# Editing a nanobody against a bacterial YlxR family protein

A lone tryptophan sits in the last helix of the target, a bacterial YlxR family protein. Together with a neighboring helix rich in charged residues and the adjoining loops, it forms the site this nanobody faces. All structures and binding outcomes here come from computation, and none has been measured.

Target sequence: MAKARRTPVRTCVACRQEAGKGELIRLVRTRDGAVTLDRTGRASGRGAYVHADGACLEVARKKRSIERALRAGMPPELWSEIGA

Starting nanobody: QVQLVESGGGLVQPGGSLRLSCAASGSITDLDLMGWYRQAPGEQRESVASMGEDGMIVYADSVKGRFTISRDNAKNTVALQMNSLKPEDTAVYYCHALSFAGDGPRNYWGQGTQVTVSS

A model of the two together, with the target as the first chain:
């Protein structure tokens, strides 16, 4: 029995809590295997999500949560881009 | 066991500046991240700025270009220089630290210092 759809949610890779897509930063692996920051949310590819929160970002960085989720390397400079 | 003590809050006019400081003490091994959160009345606590032991910095979009975080790893202190302050920056500011030591991660919080930006 289907009910009305809820706002789309995603899970933060760092804290493992669900949040609305607008509350999370999206990183995407493109066809070329590169990982990029998807500021629009519309980029094609597999996405991984993390809170725009210093603690979540540090956990994700230290535990390599984005790399594991996307099965791809995370360019070090991308962390600076997220923080800038 | 880590204790965080903030200082430097106060009342300032719009456009003014304040510098917050925080010192960690206690049984300190490695503080992987130090930074600042803030909470205004009726709002959720939000990340403002953070800095890893290796120098990686993250700012909230709302403070970029106005706030500068700095850290002295030898003294286990973190500071936040807040320039061009706006009434929207009014909040209790909390020092935060994160450690992966032991069976981490563990979060530590200060008691908070009030920052009020008002005419």
């Amino acid at each position: 029995m289907a009910k009305a759809r809820r706002t789309p949610v995603r899970t933060c890779v760092a804290c493992r809590q669900e949040a609305g897509k607008g509350e999370l930063i999206r990183l995407v692996r493109t066809r070329d295997g590169a990982v990029t920051l998807d500021r629009t949310g519309r980029a094609s590819g597999r996405g991984a999500y993390v809170h725009a929160d210093g603690a979540c970002l540090e956990v994700a960085r230290k535990k390599r949560s984005i790399e594991r989720a996307l099965r791809a390397g995370m360019p070090p400079e991308l962390w600076s881009e997220i923080g800038a | 066991q880590v204790q965080l003590v903030e200082s430097g809050g106060g009342l300032v006019q719009p456009g003014g500046s304040l510098r917050l400081s925080c010192a960690a003490s206690g049984s300190i091994t490695d503080l992987d991240l130090m930074g600042w959160y803030r909470q205004a009345p009726g709002e959720q606590r939000e990340s403002v700025a953070s800095m890893g032991e290796d120098g990686m910095i993250v700012y909230a979009d709302s403070v970029k270009g106005r706030f500068t975080i700095s850290r002295d790893n030898a003294k286990n202190t973190v500071a936040l220089q807040m320039n061009s302050l706006k009434p929207e920056d009014t909040a209790v500011y909390y020092c935060h630290a994160l450690s992966f030591a032991g069976d981490g991660p563990r979060n530590y919080w200060g008691q908070g210092t009030q920052v009020t930006v008002s005419s």

Residues are numbered sequentially along each chain, not by an antibody scheme. Each variant is built on and compared with the best design so far, called the reference.

In the starting model, the binder's D32 and D54 form salt bridges with target K62 and R61, respectively. Binder L33 and L98 lie against target E58, and binder M56 reaches the tryptophan, W79. Framework residues Y37 and S47 hold the target's D53–A55 stretch.

## L33→D/F100→Y

Once L33→D/F100→Y is introduced, the predicted interaction weakens sharply. In the reference, L33 in CDR1 rests on target E58, while F100 in CDR3 covers target V59, K62 and K63. The variant has no reliable pose. Placing an aspartate beside a glutamate could cause repulsion, but the tyrosine may also contribute.

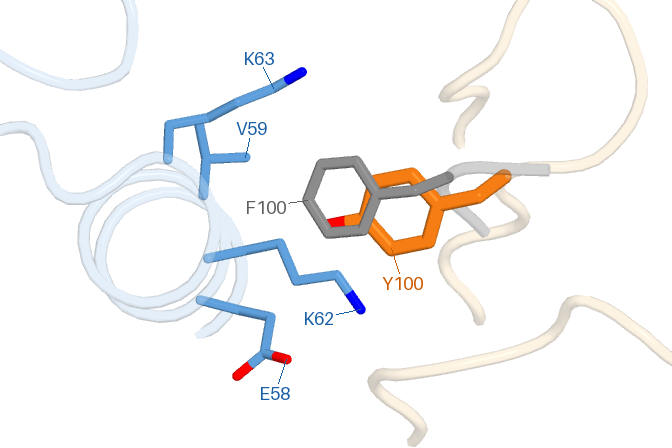
F100→Y near target E58, V59, K62 and K63, with the variant overlaid on the reference pose, the old side chain gray, the new one orange and target residues blue. Only one of the repeated predictions is pictured each time, with dashes for its possible hydrogen bonds; some don't hold up in repeat predictions, and the text doesn't count them.

## L33→I

Versus the reference, the L33→I variant is probably the weaker binder. The nanobody docks differently, and residue 33 leaves target E58 for R61. Isoleucine is as hydrophobic as leucine but branches closer to the backbone, which suggests that shape matters here.

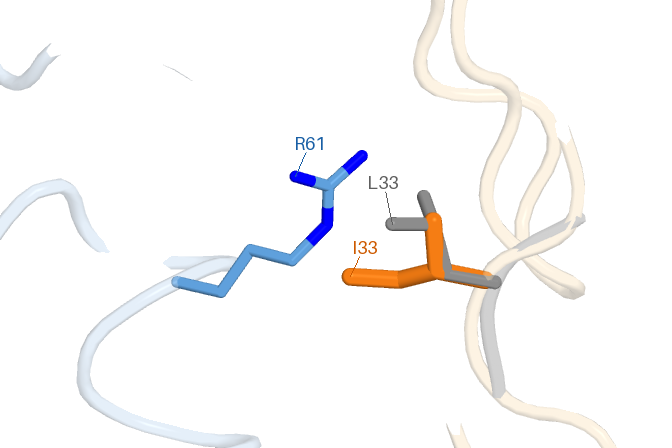
L33→I beside target R61, with the reference binder overlaid on the new pose.

## S50→T

Applied to the reference, S50→T is predicted to disfavor binding. S50 in CDR2 only grazes target G54. Threonine presses against it, and binder L33 gains contact with target A55. More contact need not be better: the added methyl group may crowd a close approach to the helix.

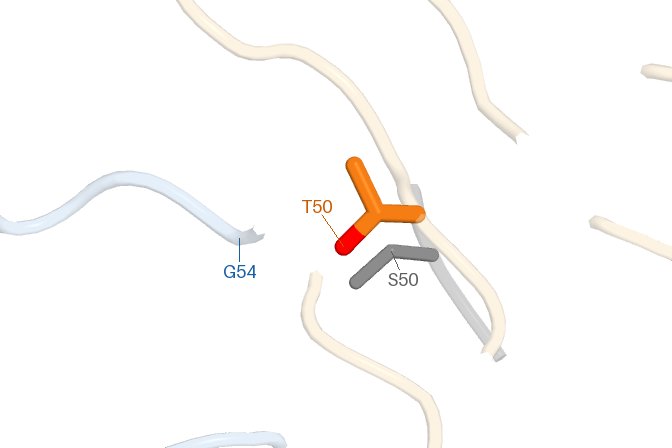
S50→T beside target G54.

## F100→L

With F100→L in place, the modelled interaction strengthens. Leucine keeps the contact with target K62 but gives up those with V59 and K63. A smaller hydrophobic side chain may settle more easily against the lysine's carbon chain, though the contacts alone do not explain the gain. This variant becomes the reference.

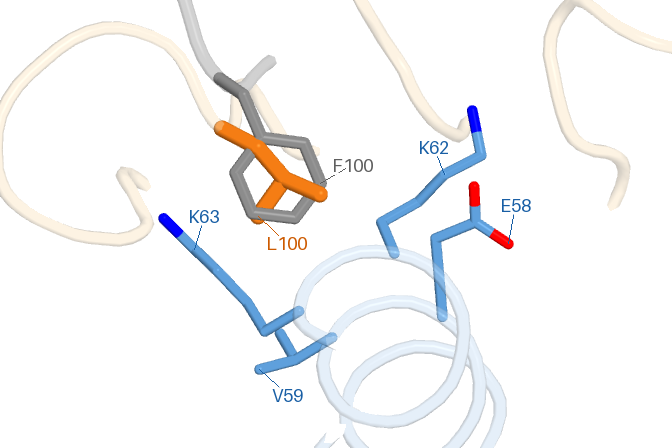
F100→L among target E58, V59, K62 and K63.

## D54→M

The D54→M variant is probably a much weaker binder than the reference. D54 in CDR2 pairs with target R61, and with methionine there, no dependable pose emerges. Methionine cannot offset the arginine's positive charge, so this single edit suggests that the salt bridge helps anchor the complex.

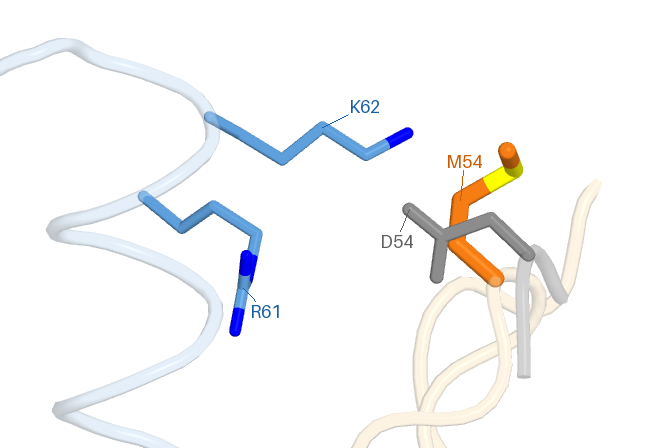
D54→M near target R61 and K62.

## L33→H/L100→Y

Applied to the reference, L33→H/L100→Y strongly disfavors predicted binding. Binder L33 now lies on target G54 and E58, and L100 on K62, but the variant cannot be placed with confidence. Both edits replace leucine with a more polar, rigid ring, and either could disturb the fit.

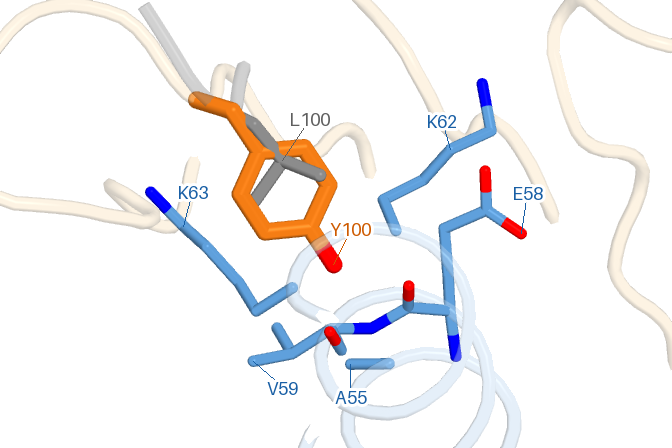
L100→Y near target A55, E58, V59, K62 and K63, with the variant overlaid on the reference pose.

## L33→W/N107→H

Once L33→W/N107→H is introduced, the computed interaction weakens greatly. The reference has L33 against target G54 and E58, with N107 in CDR3 just brushing target A55. The variant finds no settled pose. Tryptophan may be too bulky for the leucine's space, although the histidine's effect cannot be separated out.

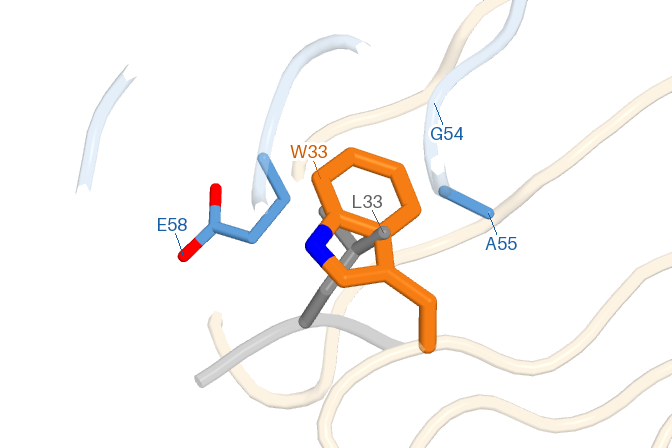
L33→W near target G54, A55 and E58.

## I57→V/V58→R

Versus the reference, I57→V/V58→R probably binds about equally well. In CDR2, residue 57 skims target G83 before and after. R58 preserves valine's contacts with target L57 and G83 and adds a salt bridge to target E58, but also approaches the positive R61. Attraction and repulsion may cancel, and the edits are not kept.

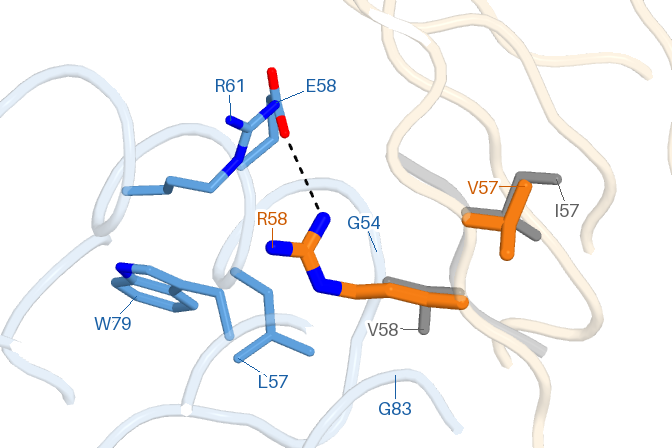
I57→V/V58→R near target G54, L57, E58, R61, W79 and G83.

## D30→S/M56→Y

Applied to the reference, D30→S/M56→Y is expected to favor binding. Residue 30 in CDR1 has no consistent target contact in either form. M56 in CDR2 lies on target R61, W79 and S80. Tyrosine keeps R61 and W79, trades S80 for G83, and hydrogen-bonds to the backbone of W79 and G83. Binder D54 also gains a salt bridge to target K62.

A ring that offers both a flat surface and a hydroxyl plausibly suits this spot, though neither edit is tested alone. Both enter the reference.

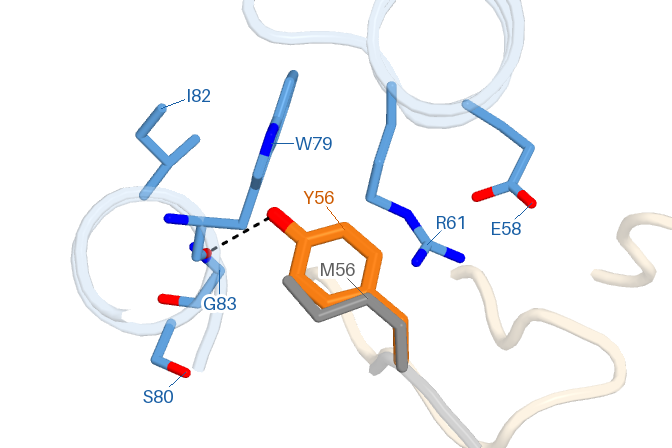
M56→Y among target E58, R61, W79, S80, I82 and G83.

## D54→S/Y56→G

Introducing D54→S/Y56→G weakens the predicted interaction severely. Binder D54 had paired with target R61 and K62, despite the like-charged E58 nearby, while Y56 engaged target R61, W79 and G83. Removing the charge and the ring together leaves no credible pose, consistent with CDR2 carrying much of the interface.

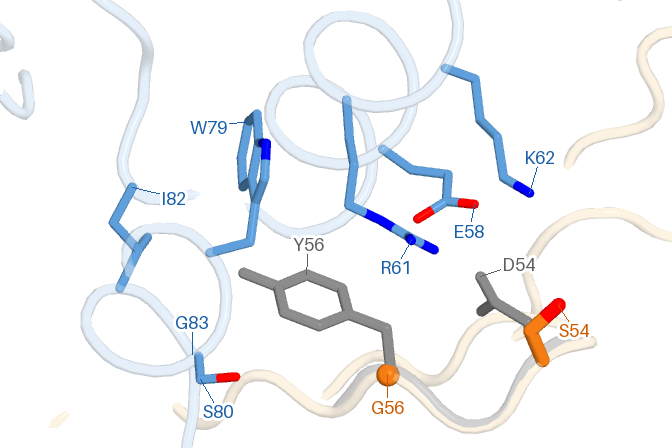
D54→S/Y56→G near target E58, R61, K62, W79 and G83, with the variant overlaid on the reference pose.

## S50→L

Against the reference, the S50→L variant is probably by far the weaker binder. Serine's light touch on target G54 gives way to an unresolved pose. Threonine is unfavorable here and the larger leucine more so, suggesting that there is little room opposite this glycine.

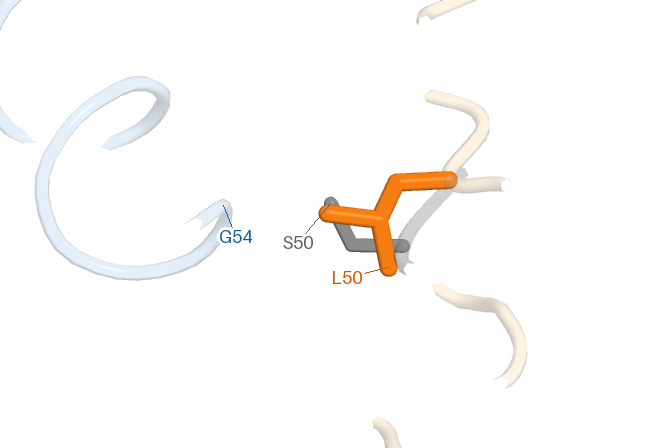
S50→L beside target G54.

## Y56→N/Y59→L

Applied to the reference, Y56→N/Y59→L disfavors modelled binding. Asparagine retains contact with target R61 but loses tyrosine's packing and hydrogen bonds at W79 and G83. Binder Y59 in CDR2 has no persistent contact in this reference, whereas L59 makes a backbone-to-backbone hydrogen bond with target G83. That bond may be too little to make up for the missing ring.

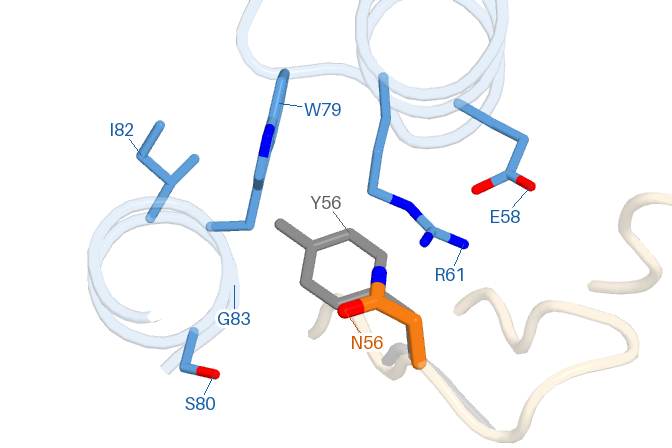
Y56→N near target R61, W79, S80 and G83.

## Y56→T/I57→P

Once Y56→T/I57→P is introduced, the expected interaction becomes much weaker. Threonine merely brushes target S80, giving up tyrosine's hold on R61, W79 and G83. Proline, like isoleucine, only skims target G83.

The changes spread into the framework: Y37 and S47 stop packing against target D53, and Y37 loses its hydrogen bond to the A55 backbone. Binder L33 gains target A55, and binder D32 pairs with target K62 while nearing the like-charged E58. The lost ring, proline's backbone restriction, or both could cause this shift.

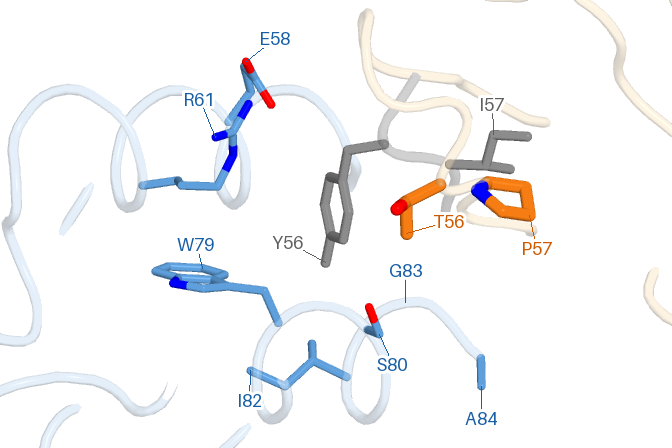
Y56→T/I57→P near target R61, W79, S80, G83 and A84.

## N107→D

Versus the reference, the N107→D variant is probably a far weaker binder. N107 has only a glancing contact with target A55, while the aspartate forms a salt bridge with target R61 in a different pose. The new charge may favor a poorer docking arrangement, so a salt bridge has to be judged along with the pose it appears in.

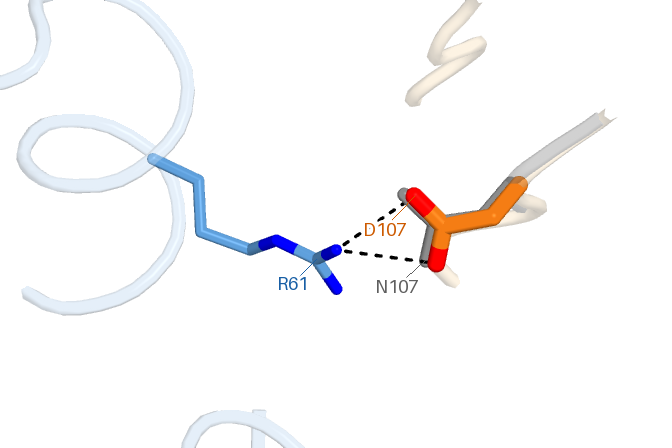
N107→D beside target R61, with the reference binder overlaid on the new pose.

## V58→Y/Y59→V

Applied to the reference, V58→Y/Y59→V is predicted to favor binding. Y58 keeps valine's contacts with target L57 and G83, extends across A52, D53 and G54, and hydrogen-bonds to the A52 backbone. Residue 59 goes from no stable contact to a light touch on target G83 and A84.

The contacts point toward the new tyrosine, which reaches the target loop without bringing a charge near R61, but the edits are not separated. Both are carried forward.

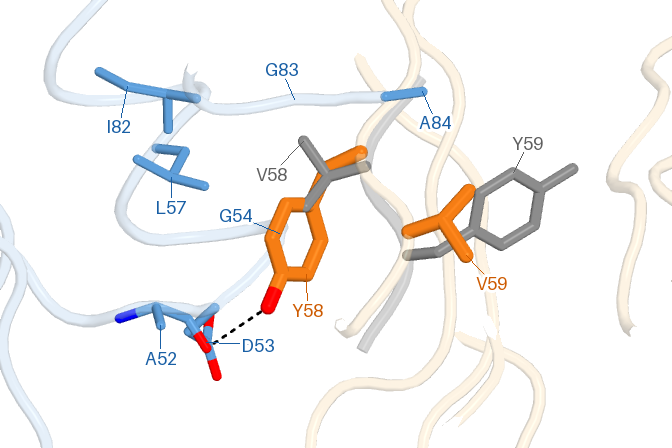
V58→Y/Y59→V near target A52, D53, G54, L57, G83 and A84.

## L98→G

With L98→G introduced, the computed interaction weakens drastically. L98 in CDR3 lies against target E58, and the glycine variant has no trustworthy pose. Glycine removes that packing surface and adds backbone flexibility, either of which could unsettle the interface.

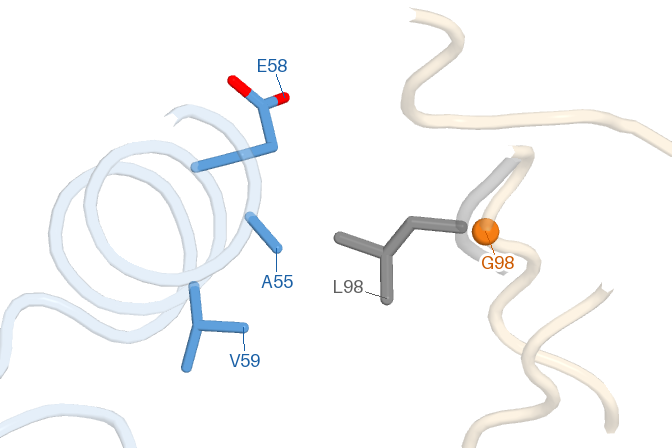
L98→G near target A55, E58 and V59, with the variant overlaid on the reference pose.

## The final design

The best design carries D30→S/M56→Y/V58→Y/Y59→V/F100→L. It is predicted to bind far better than the starting nanobody, and its interface is modelled with confidence.

Final nanobody: QVQLVESGGGLVQPGGSLRLSCAASGSITSLDLMGWYRQAPGEQRESVASMGEDGYIYVADSVKGRFTISRDNAKNTVALQMNSLKPEDTAVYYCHALSLAGDGPRNYWGQGTQVTVSS

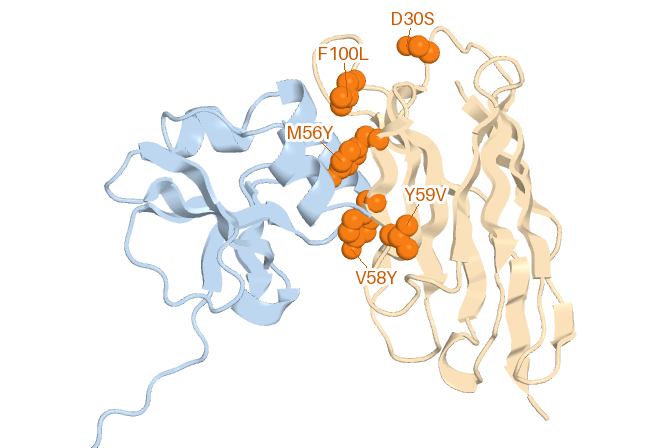
The final complex, with the target pale blue, the binder pale orange and side chains that differ from the start shown as orange spheres.

## What this target wants from a binder

In CDR2, the predictions favor aspartate at binder position 54, paired with target R61. They also favor designs with tyrosines at 56 and 58, combining packing with hydrogen bonds to the target backbone around W79 and G83, and at A52, respectively. Each tyrosine arrives with a companion edit, so its individual value remains an inference.

Along the charged helix, the predictions favor leucines: binder L33 against target G54 and E58, L98 against E58, and L100 against K62. Charged residues have carbon chains that can support such packing. Binder position 50 appears best kept small, as serine. Framework Y37 and S47 hold target D53–A55, although neither is varied here, and binder I57 and K64 hydrogen-bond to the backbone at the target's C-terminus.

The predictions argue against replacing L33, enlarging S50, removing the charge at 54, shrinking Y56, reducing L98 to glycine, or putting aspartate at 107. They also give no automatic reward for an extra contact or salt bridge, which appears to help only when it fits the surrounding charges and the existing pose.